User: The target is a GIY-YIG domain-containing protein from Pyrococcus.

Target sequence: MRGAYILLLYLPRNSIIKTKGKVFRLKKGYYAYVGSGMNSLEGRVLRHLRKDKKLHWHIDYLTLIATPLKAYLVPSPVRIEEELSKSLNMVGKVVKGFGSSDLSVPGNLFFFDKDPSEKIEEIVWAFLSRKPKSDDLRQDTS

Starting minibinder: MPVKIDVKGGVSEKEKKKGEKLLREYYKKLEKKYGKANRVKKINFYDKEGFEEFVKKLKELLKE

A model of the two together, with the target as the first chain:
Amino acid sequence: MRGAYILLLYLPRNSIIKTKGKVFRLKKGYYAYVGSGMNSLEGRVLRHLRKDKKLHWHIDYLTLIATPLKAYLVPSPVRIEEELSKSLNMVGKVVKGFGSSDLSVPGNLFFFDKDPSEKIEEIVWAFLSRKPKSDDLRQDTS
Amino acid sequence: MPVKIDVKGGVSEKEKKKGEKLLREYYKKLEKKYGKANRVKKINFYDKEGFEEFVKKLKELLKE
């Protein structure tokens, strides 16, 4: 299945995540992460359920210390993680520089001091209610 | 703690319970093999096809 996912986690205490290139100082609370699954959405989400993985992405470090609460598997024939990230940034506080460097967004991880489940549902449903762009679905040369 | 699966647009309660059972079996397999797993409490799908592909992937992983 192709698309994007939102992973909701709870961080039970203030924590510091040290990666190769960045240090993230994270407050206790709720975190929503936007990820891509354009090859295998279900495989990517199932990978986050493992704690025995090599630390490759910034989100991998967070999944070692935070409790995953919910996963939202959002089907899409085209890449939508940038749009989902922009929508989450309107309702949550972005952790700048967390996640992908190939998107035109400040980050893919968003902090909330209260459970954001209803806000996430609203964002996903608003997205799913709109039509895909026609050029995203066509492979015509003209 | 039992995991919940929700499928917007609907599948039967029997199909949801099967998916939840397979996911619990996968968690047990991970914990037995590696001593730990990241048990998510709920997974939300927004179509039947996405749920069915997830179930298919779980069955493949459980065979290995």

Reply: All structures and binding outcomes here are predicted by computation, not measured in experiments.

User: The first mutant carries K36Q, K42L, Y46W and E53V. How does it compare with the start?

Reply: It is a much poorer predicted binder, so the start remains the incumbent. The binder's loop residue Y46 lies against target Y72, P75, V124, W125 and L128 and hydrogen-bonds to E121. Tryptophan gains V74 but gives up Y72, P75 and that bond. Binder V53 loses a hydrogen bond to target M1's backbone, while Q36 and L42 keep their predecessors' contacts. The lost bonds may matter, but no mutation is isolated.

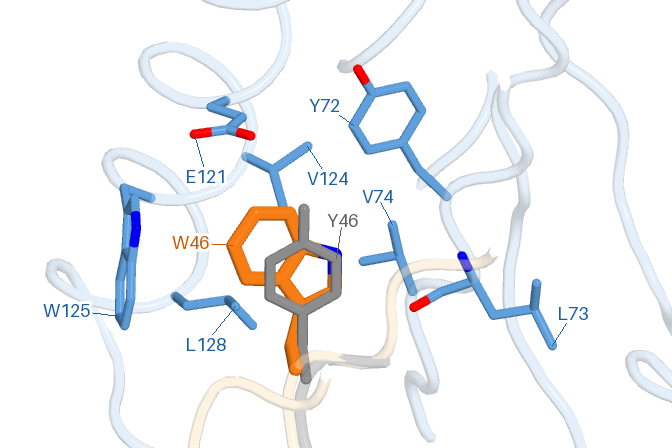
Y46W beside target Y72, V74, E121 and W125, with the old side chain gray, the new one orange and target residues blue. Dashes in these pictures mark polar contacts in a single prediction; some don't hold up in repeat predictions, and the text doesn't count them.

User: What about K41I with N44W?

Reply: This pair makes a far poorer predicted binder, with no reliable docking. In the incumbent, binder K41 and N44 make backbone hydrogen bonds to target L69, A71 and L73, pairing the chains strand to strand. Tryptophan might crowd that pairing, though there is no dependable structure to show it.

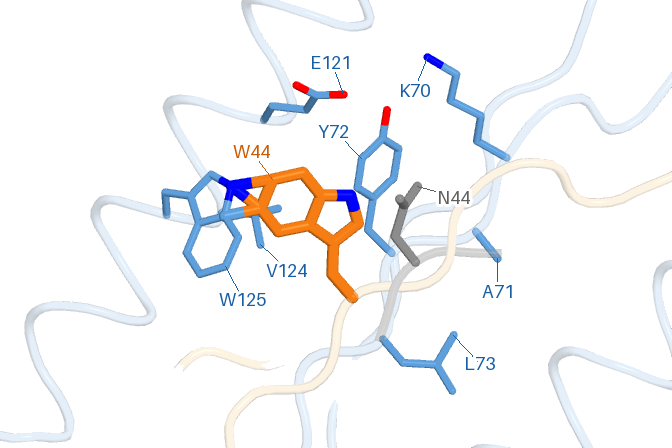
N44W with target A71, Y72 and L73.

User: And Y34H with E53D?

Reply: The mutant is a better predicted binder and becomes the incumbent. On the binder's first helix, H34 keeps tyrosine's contact with target D52 and adds a hydrogen bond to it. On the second helix, the shorter D53 still bonds to target M1's backbone but, in this model, avoids the like charge of target E42. Either change could help.

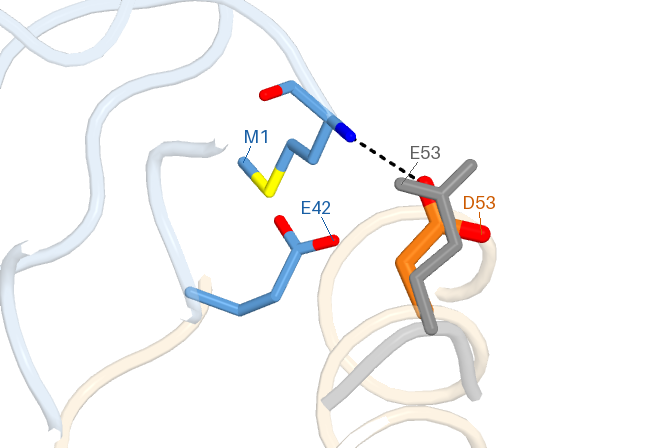
E53D near target M1 and E42.

User: Next come V11I, A37D, N44L and D53E.

Reply: Together they give a much poorer predicted binder whose placement is uncertain. In the incumbent, binder V11 has no steady target contact, A37 only grazes target L49 and K51, and N44 rests on target Y72. D53E restores the longer acid that sat near target E42. These contacts do not explain so large a drop.

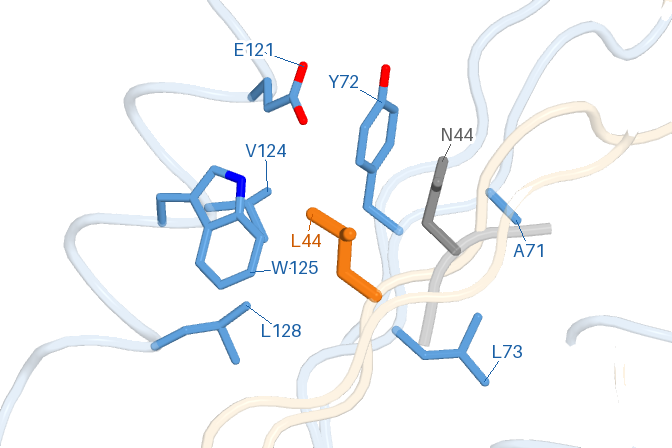
N44L with target A71, Y72 and L73.

User: How do N38H and L58T fare?

Reply: They also yield a far poorer predicted binder, without a trustworthy pose. The binder's loop residue N38 hydrogen-bonds to the backbone of target H48, L49 and T63, an arrangement a ring may struggle to copy. Binder L58, on the second helix, touches target L46, and threonine offers less hydrophobic surface.

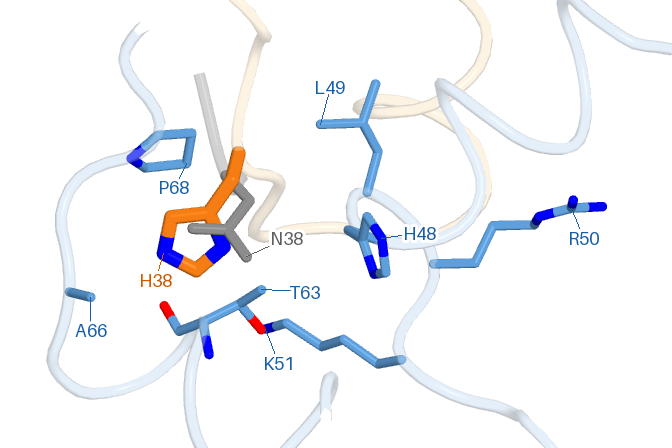
N38H among target H48, L49, K51 and T63.

User: Suppose the mutations are Y26K, R39L, K42L and L58A.

Reply: The result is a much poorer predicted binder that finds no convincing position. Binder Y26 and L58 both cover target L46, so a charged lysine and a small alanine plausibly weaken that hydrophobic patch. Binder R39 only brushes target P68, and K42 lies against target K70, but their share of the loss is unknown.

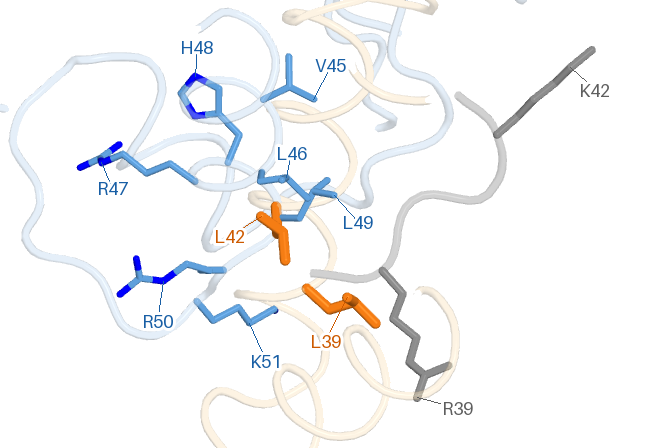
K42L and R39L laid onto the incumbent's pose, with target residues V45 through K51.

User: What happens with H34Y, N44K, D47N and D53E?

Reply: This is about as good a predicted binder as the incumbent, which stays. Binder K44 keeps the strand pairing and adds a salt bridge to target E121, while N47 still touches target P75. However, Y34 loses the hydrogen bond to target D52, E53 again approaches target E42, and binder Y46 leaves target W125. Gains and losses may cancel.

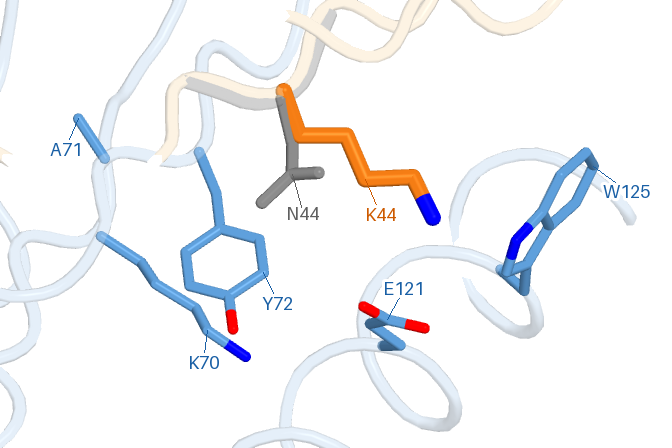
N44K with target Y72, E121 and W125.

User: And Y27D with H34R?

Reply: That mutant is a poorer predicted binder. On the binder's first helix, Y27 rests on target L49, whereas aspartate makes no lasting contact. Binder R34 forms a salt bridge with target D52 but also nears the positive R50. Binder N38 loses its bond to target H48 and its side contact with L49, so the new bridge seems too little compensation.

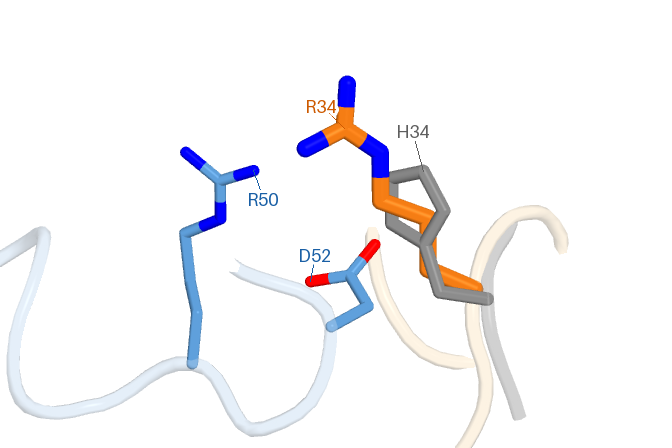
H34R near target R50 and D52.

User: What do N38K and D47Y do?

Reply: They make a poorer predicted binder, docked in a different pose. Binder K38 keeps the backbone bond to target L49, but loses asparagine's bonds to H48 and T63 and puts positive charge beside target K51. Binder Y47 touches target P132 instead of P75. Lysine looks ill suited here, though the altered pose blurs the cause.

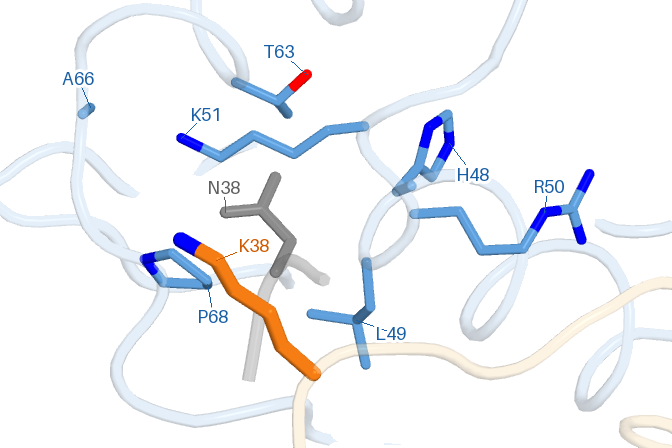
N38K with target H48, L49, K51 and T63.

User: How about N44Q and L58F?

Reply: The incumbent holds, as this is a poorer predicted binder. Binder Q44 keeps the strand bonds and touches target K70 as well as Y72, and F58 still meets target L46. Elsewhere, binder N38 and D53 lose their hydrogen bonds to target H48 and M1, and binder K36 leaves target K51. Larger side chains may disturb the fit at a distance.

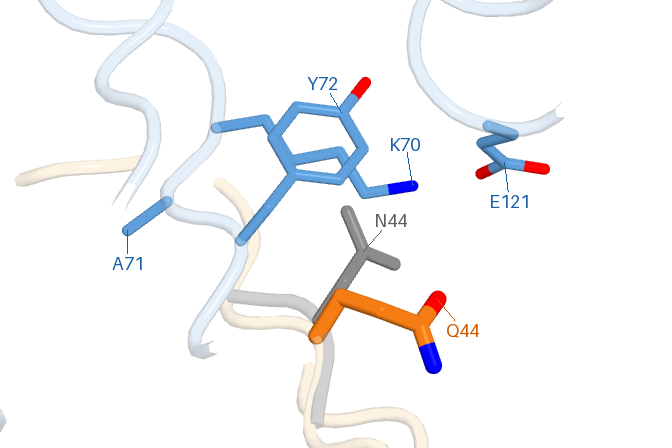
N44Q beside target K70 and Y72.

User: Now take L23R, N38L, Y46W and D47N.

Reply: These produce a far poorer predicted binder with no dependable pose. Leucine at binder position 38 cannot make asparagine's side-chain hydrogen bonds, and R23 brings charge to a position just within reach of target L46 and L49. The binder's Y46 and D47, both next to target P75, change too, so the blame cannot be divided.

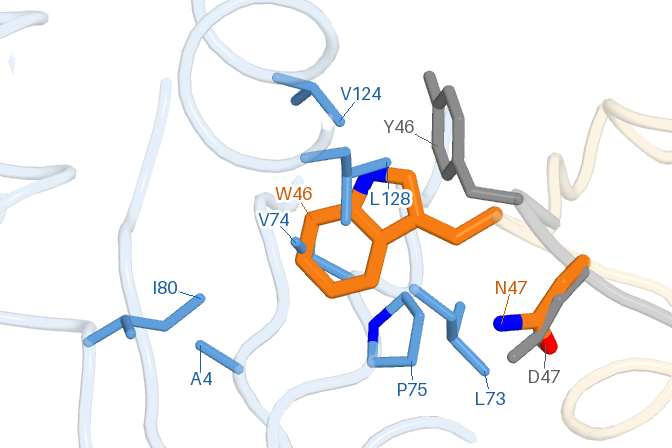
Y46W and D47N laid onto the incumbent's pose, with target V74, P75, V124 and L128.

User: What if N38H is paired with K42R?

Reply: It is a much poorer predicted binder. Binder H38 keeps the bonds to target L49 and T63 but lacks the one to H48. Binder R42 preserves the strand pairing while bringing its charge close to target K70. Binder Y46 gains a bond to target E121, yet the missing bond and the repulsion may outweigh it.

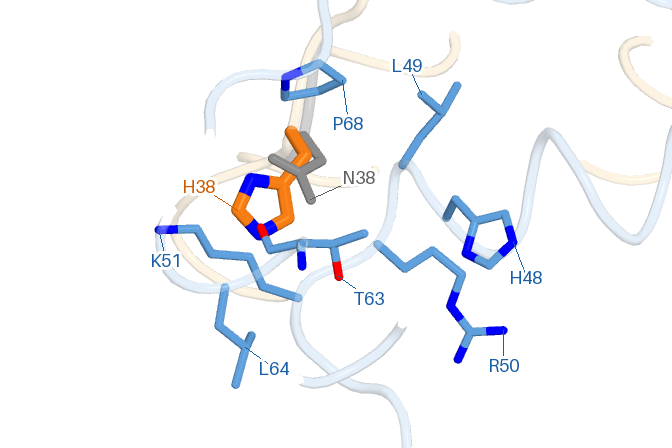
N38H with target H48, L49 and T63.

User: And I43V with N44I?

Reply: Here the mutant is a better predicted binder, and it takes over as incumbent. Binder I44 retains the backbone bonds to target A71 and L73 and lies against both K70 and Y72. The smaller V43 only skims target A71 and L73. Both are beta-branched residues, which favor strands. The glutamine mutant also reached target K70 without improving, so shape may matter more than that contact.

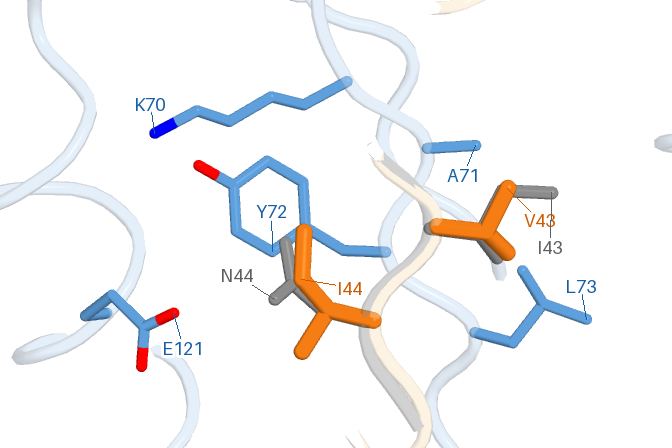
N44I and I43V along target K70, A71, Y72 and L73.

User: What follows from R39W and L61Q?

Reply: A far poorer predicted binder, with a shifted pose. Binder W39 settles on target L49, where arginine only grazed P68, and polar Q61 loses leucine's contact with target L46. Binder Y27, L30 and K36 come away from target L49, R50 and K51, respectively. Tryptophan may displace the first helix, or glutamine may loosen the hydrophobic patch.

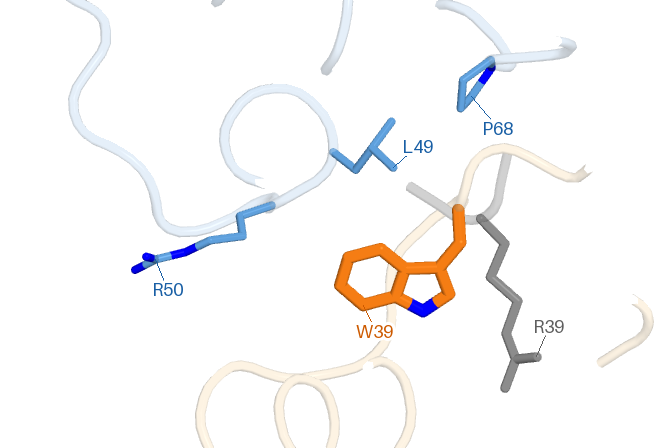
R39W near target L49, R50 and P68.

User: How do V40I and K41E compare?

Reply: The mutant is neither a better nor a poorer predicted binder to any clear degree, so the incumbent stays. In the binder's loop, I40 adds target A71 to valine's contacts with L49, P68, L69 and K70, while neighboring K42 loses its side contact with target K70. Binder E41 keeps the bond to target L69, which runs through the backbone and probably tolerates the charge reversal.

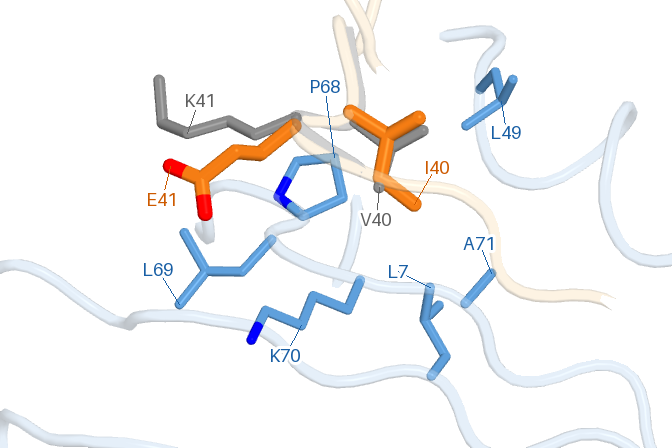
V40I and K41E with target L49, P68, L69 and A71.

User: Consider K14E, K36E, V40F and D47N.

Reply: This combination is a better predicted binder and the new incumbent. Binder F40 gives up target L69 and K70 but reaches L7, V45 and A71 while keeping L49 and P68, apparently filling a hydrophobic pocket. Binder E36 and N47 retain their contacts with target K51 and P75, and E14 has no steady one. Binder Y46 leaves target P75 and gains a backbone bond to L73, while binder Y26 moves from target L46 to L49. Phenylalanine is a plausible contributor, but is not tested alone.

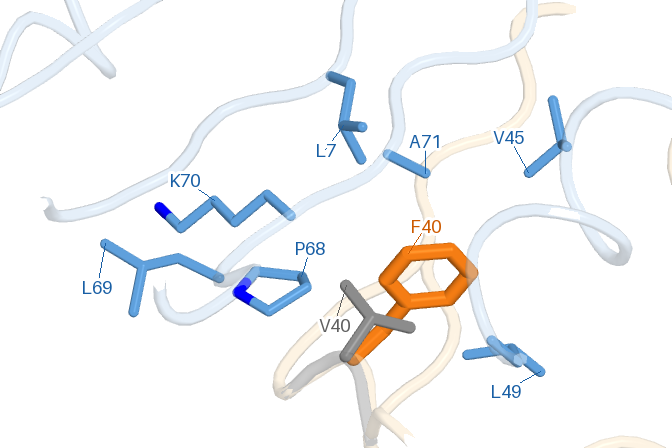
V40F among target L7, V45, L49, P68 and A71.

User: What about Y26I and F40W?

Reply: They give a much poorer predicted binder. Binder W40 keeps phenylalanine's contacts and adds target H48 and K70, while I26 scarcely reaches target L49, which tyrosine covered. Tryptophan may overfill the pocket, or the lost packing at position 26 may dominate.

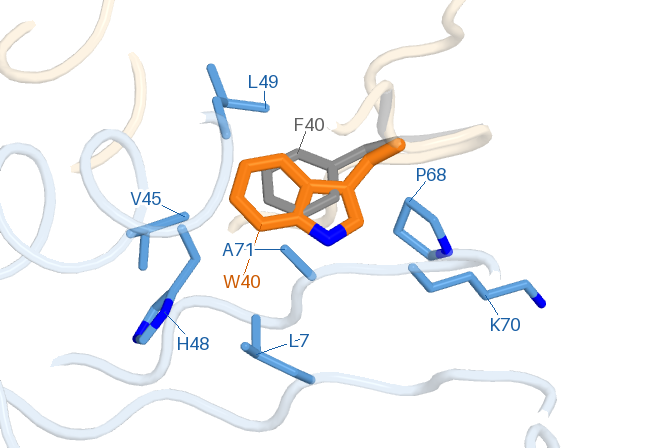
F40W among target L7, V45, H48, L49 and K70.

User: And I44M with G50P?

Reply: The outcome is a far poorer predicted binder. Binder M44 keeps the strand bonds but loses target K70. Binder P50 touches target P75, though proline could strain the second helix. Binder E36 gains a salt bridge to target K51, but binder K8 loses its bridge to target E121, and binder Y46 loses both target Y72 and its bond to L73.

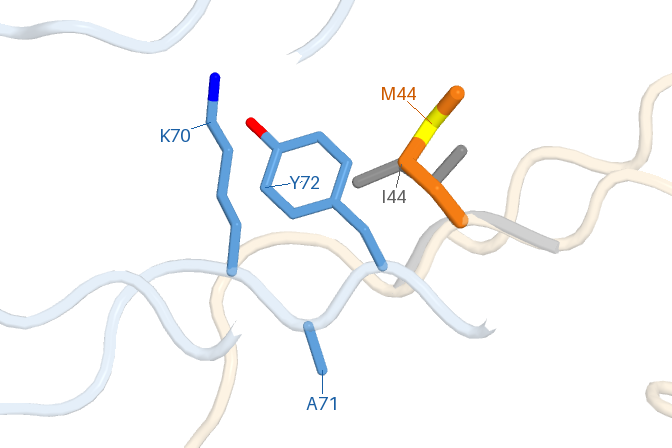
I44M beside target K70, A71 and Y72.

User: How does K8N with L58G turn out?

Reply: It is a poorer predicted binder. The binder's loop residue N8 touches target W125 but cannot form lysine's salt bridge with E121. Binder G58 loses target L46, and glycine tends to destabilize helices. Binder Y26 picks up target L46, but binder N38 loses its bonds to target H48 and L49.

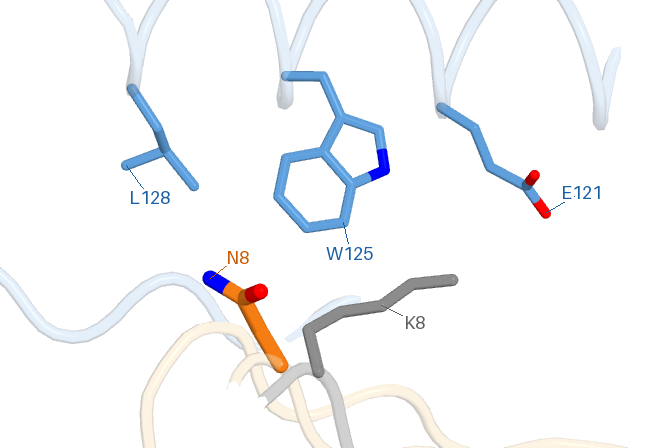
K8N near target E121, W125 and L128.

User: Which design is best overall, and what does this target want?

Reply: The incumbent carrying K14E, Y34H, K36E, V40F, I43V, N44I, D47N and E53D is best. It is a far better predicted binder than the start, with a confidently modelled interface.

Final sequence: MPVKIDVKGGVSEEEKKKGEKLLREYYKKLEKKHGEANRFKKVIFYNKEGFEDFVKKLKELLKE

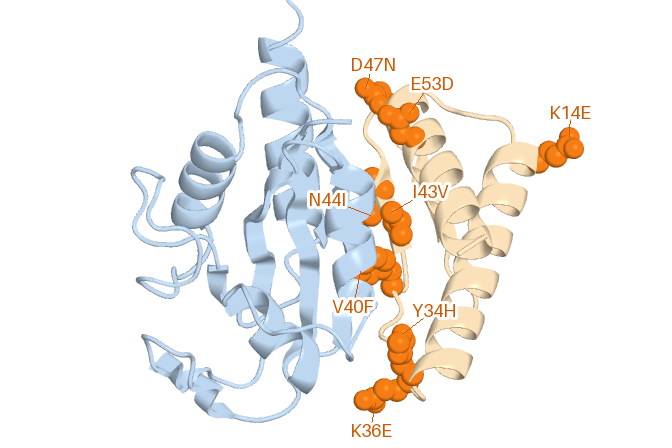
The final complex, with the target pale blue, the binder pale orange and side chains that differ from the start as orange spheres.

The predictions favor a binder whose residues 41 to 46 pair through their backbone with target L69, A71 and L73. Isoleucine at binder position 44 suits the surface of target K70 and Y72, though hydrophobicity alone seems insufficient, since the leucine, methionine and tryptophan mutants all fare badly. On either side, the binder's F40 occupies the pocket around target L7, V45 and L49, and its Y46 lies against target Y72, V124, W125 and L128.

They also favor hydrophobic cover from the helices, with binder Y26, Y27 and L30 on target L49, and binder F54, L58 and L61 on target L46. The favored polar anchors are binder N38 against the target backbone at H48, L49 and T63, binder H34 at target D52, and binder K8 at target E121.

Because mutations always come in groups, the cautions are inferences. The predictions argue against replacing the binder's N38, K42 or L58, putting tryptophan at its positions 40 or 46, trading its helical hydrophobic contacts for small or polar residues, and adding positive charge beside target R50, K51 or K70.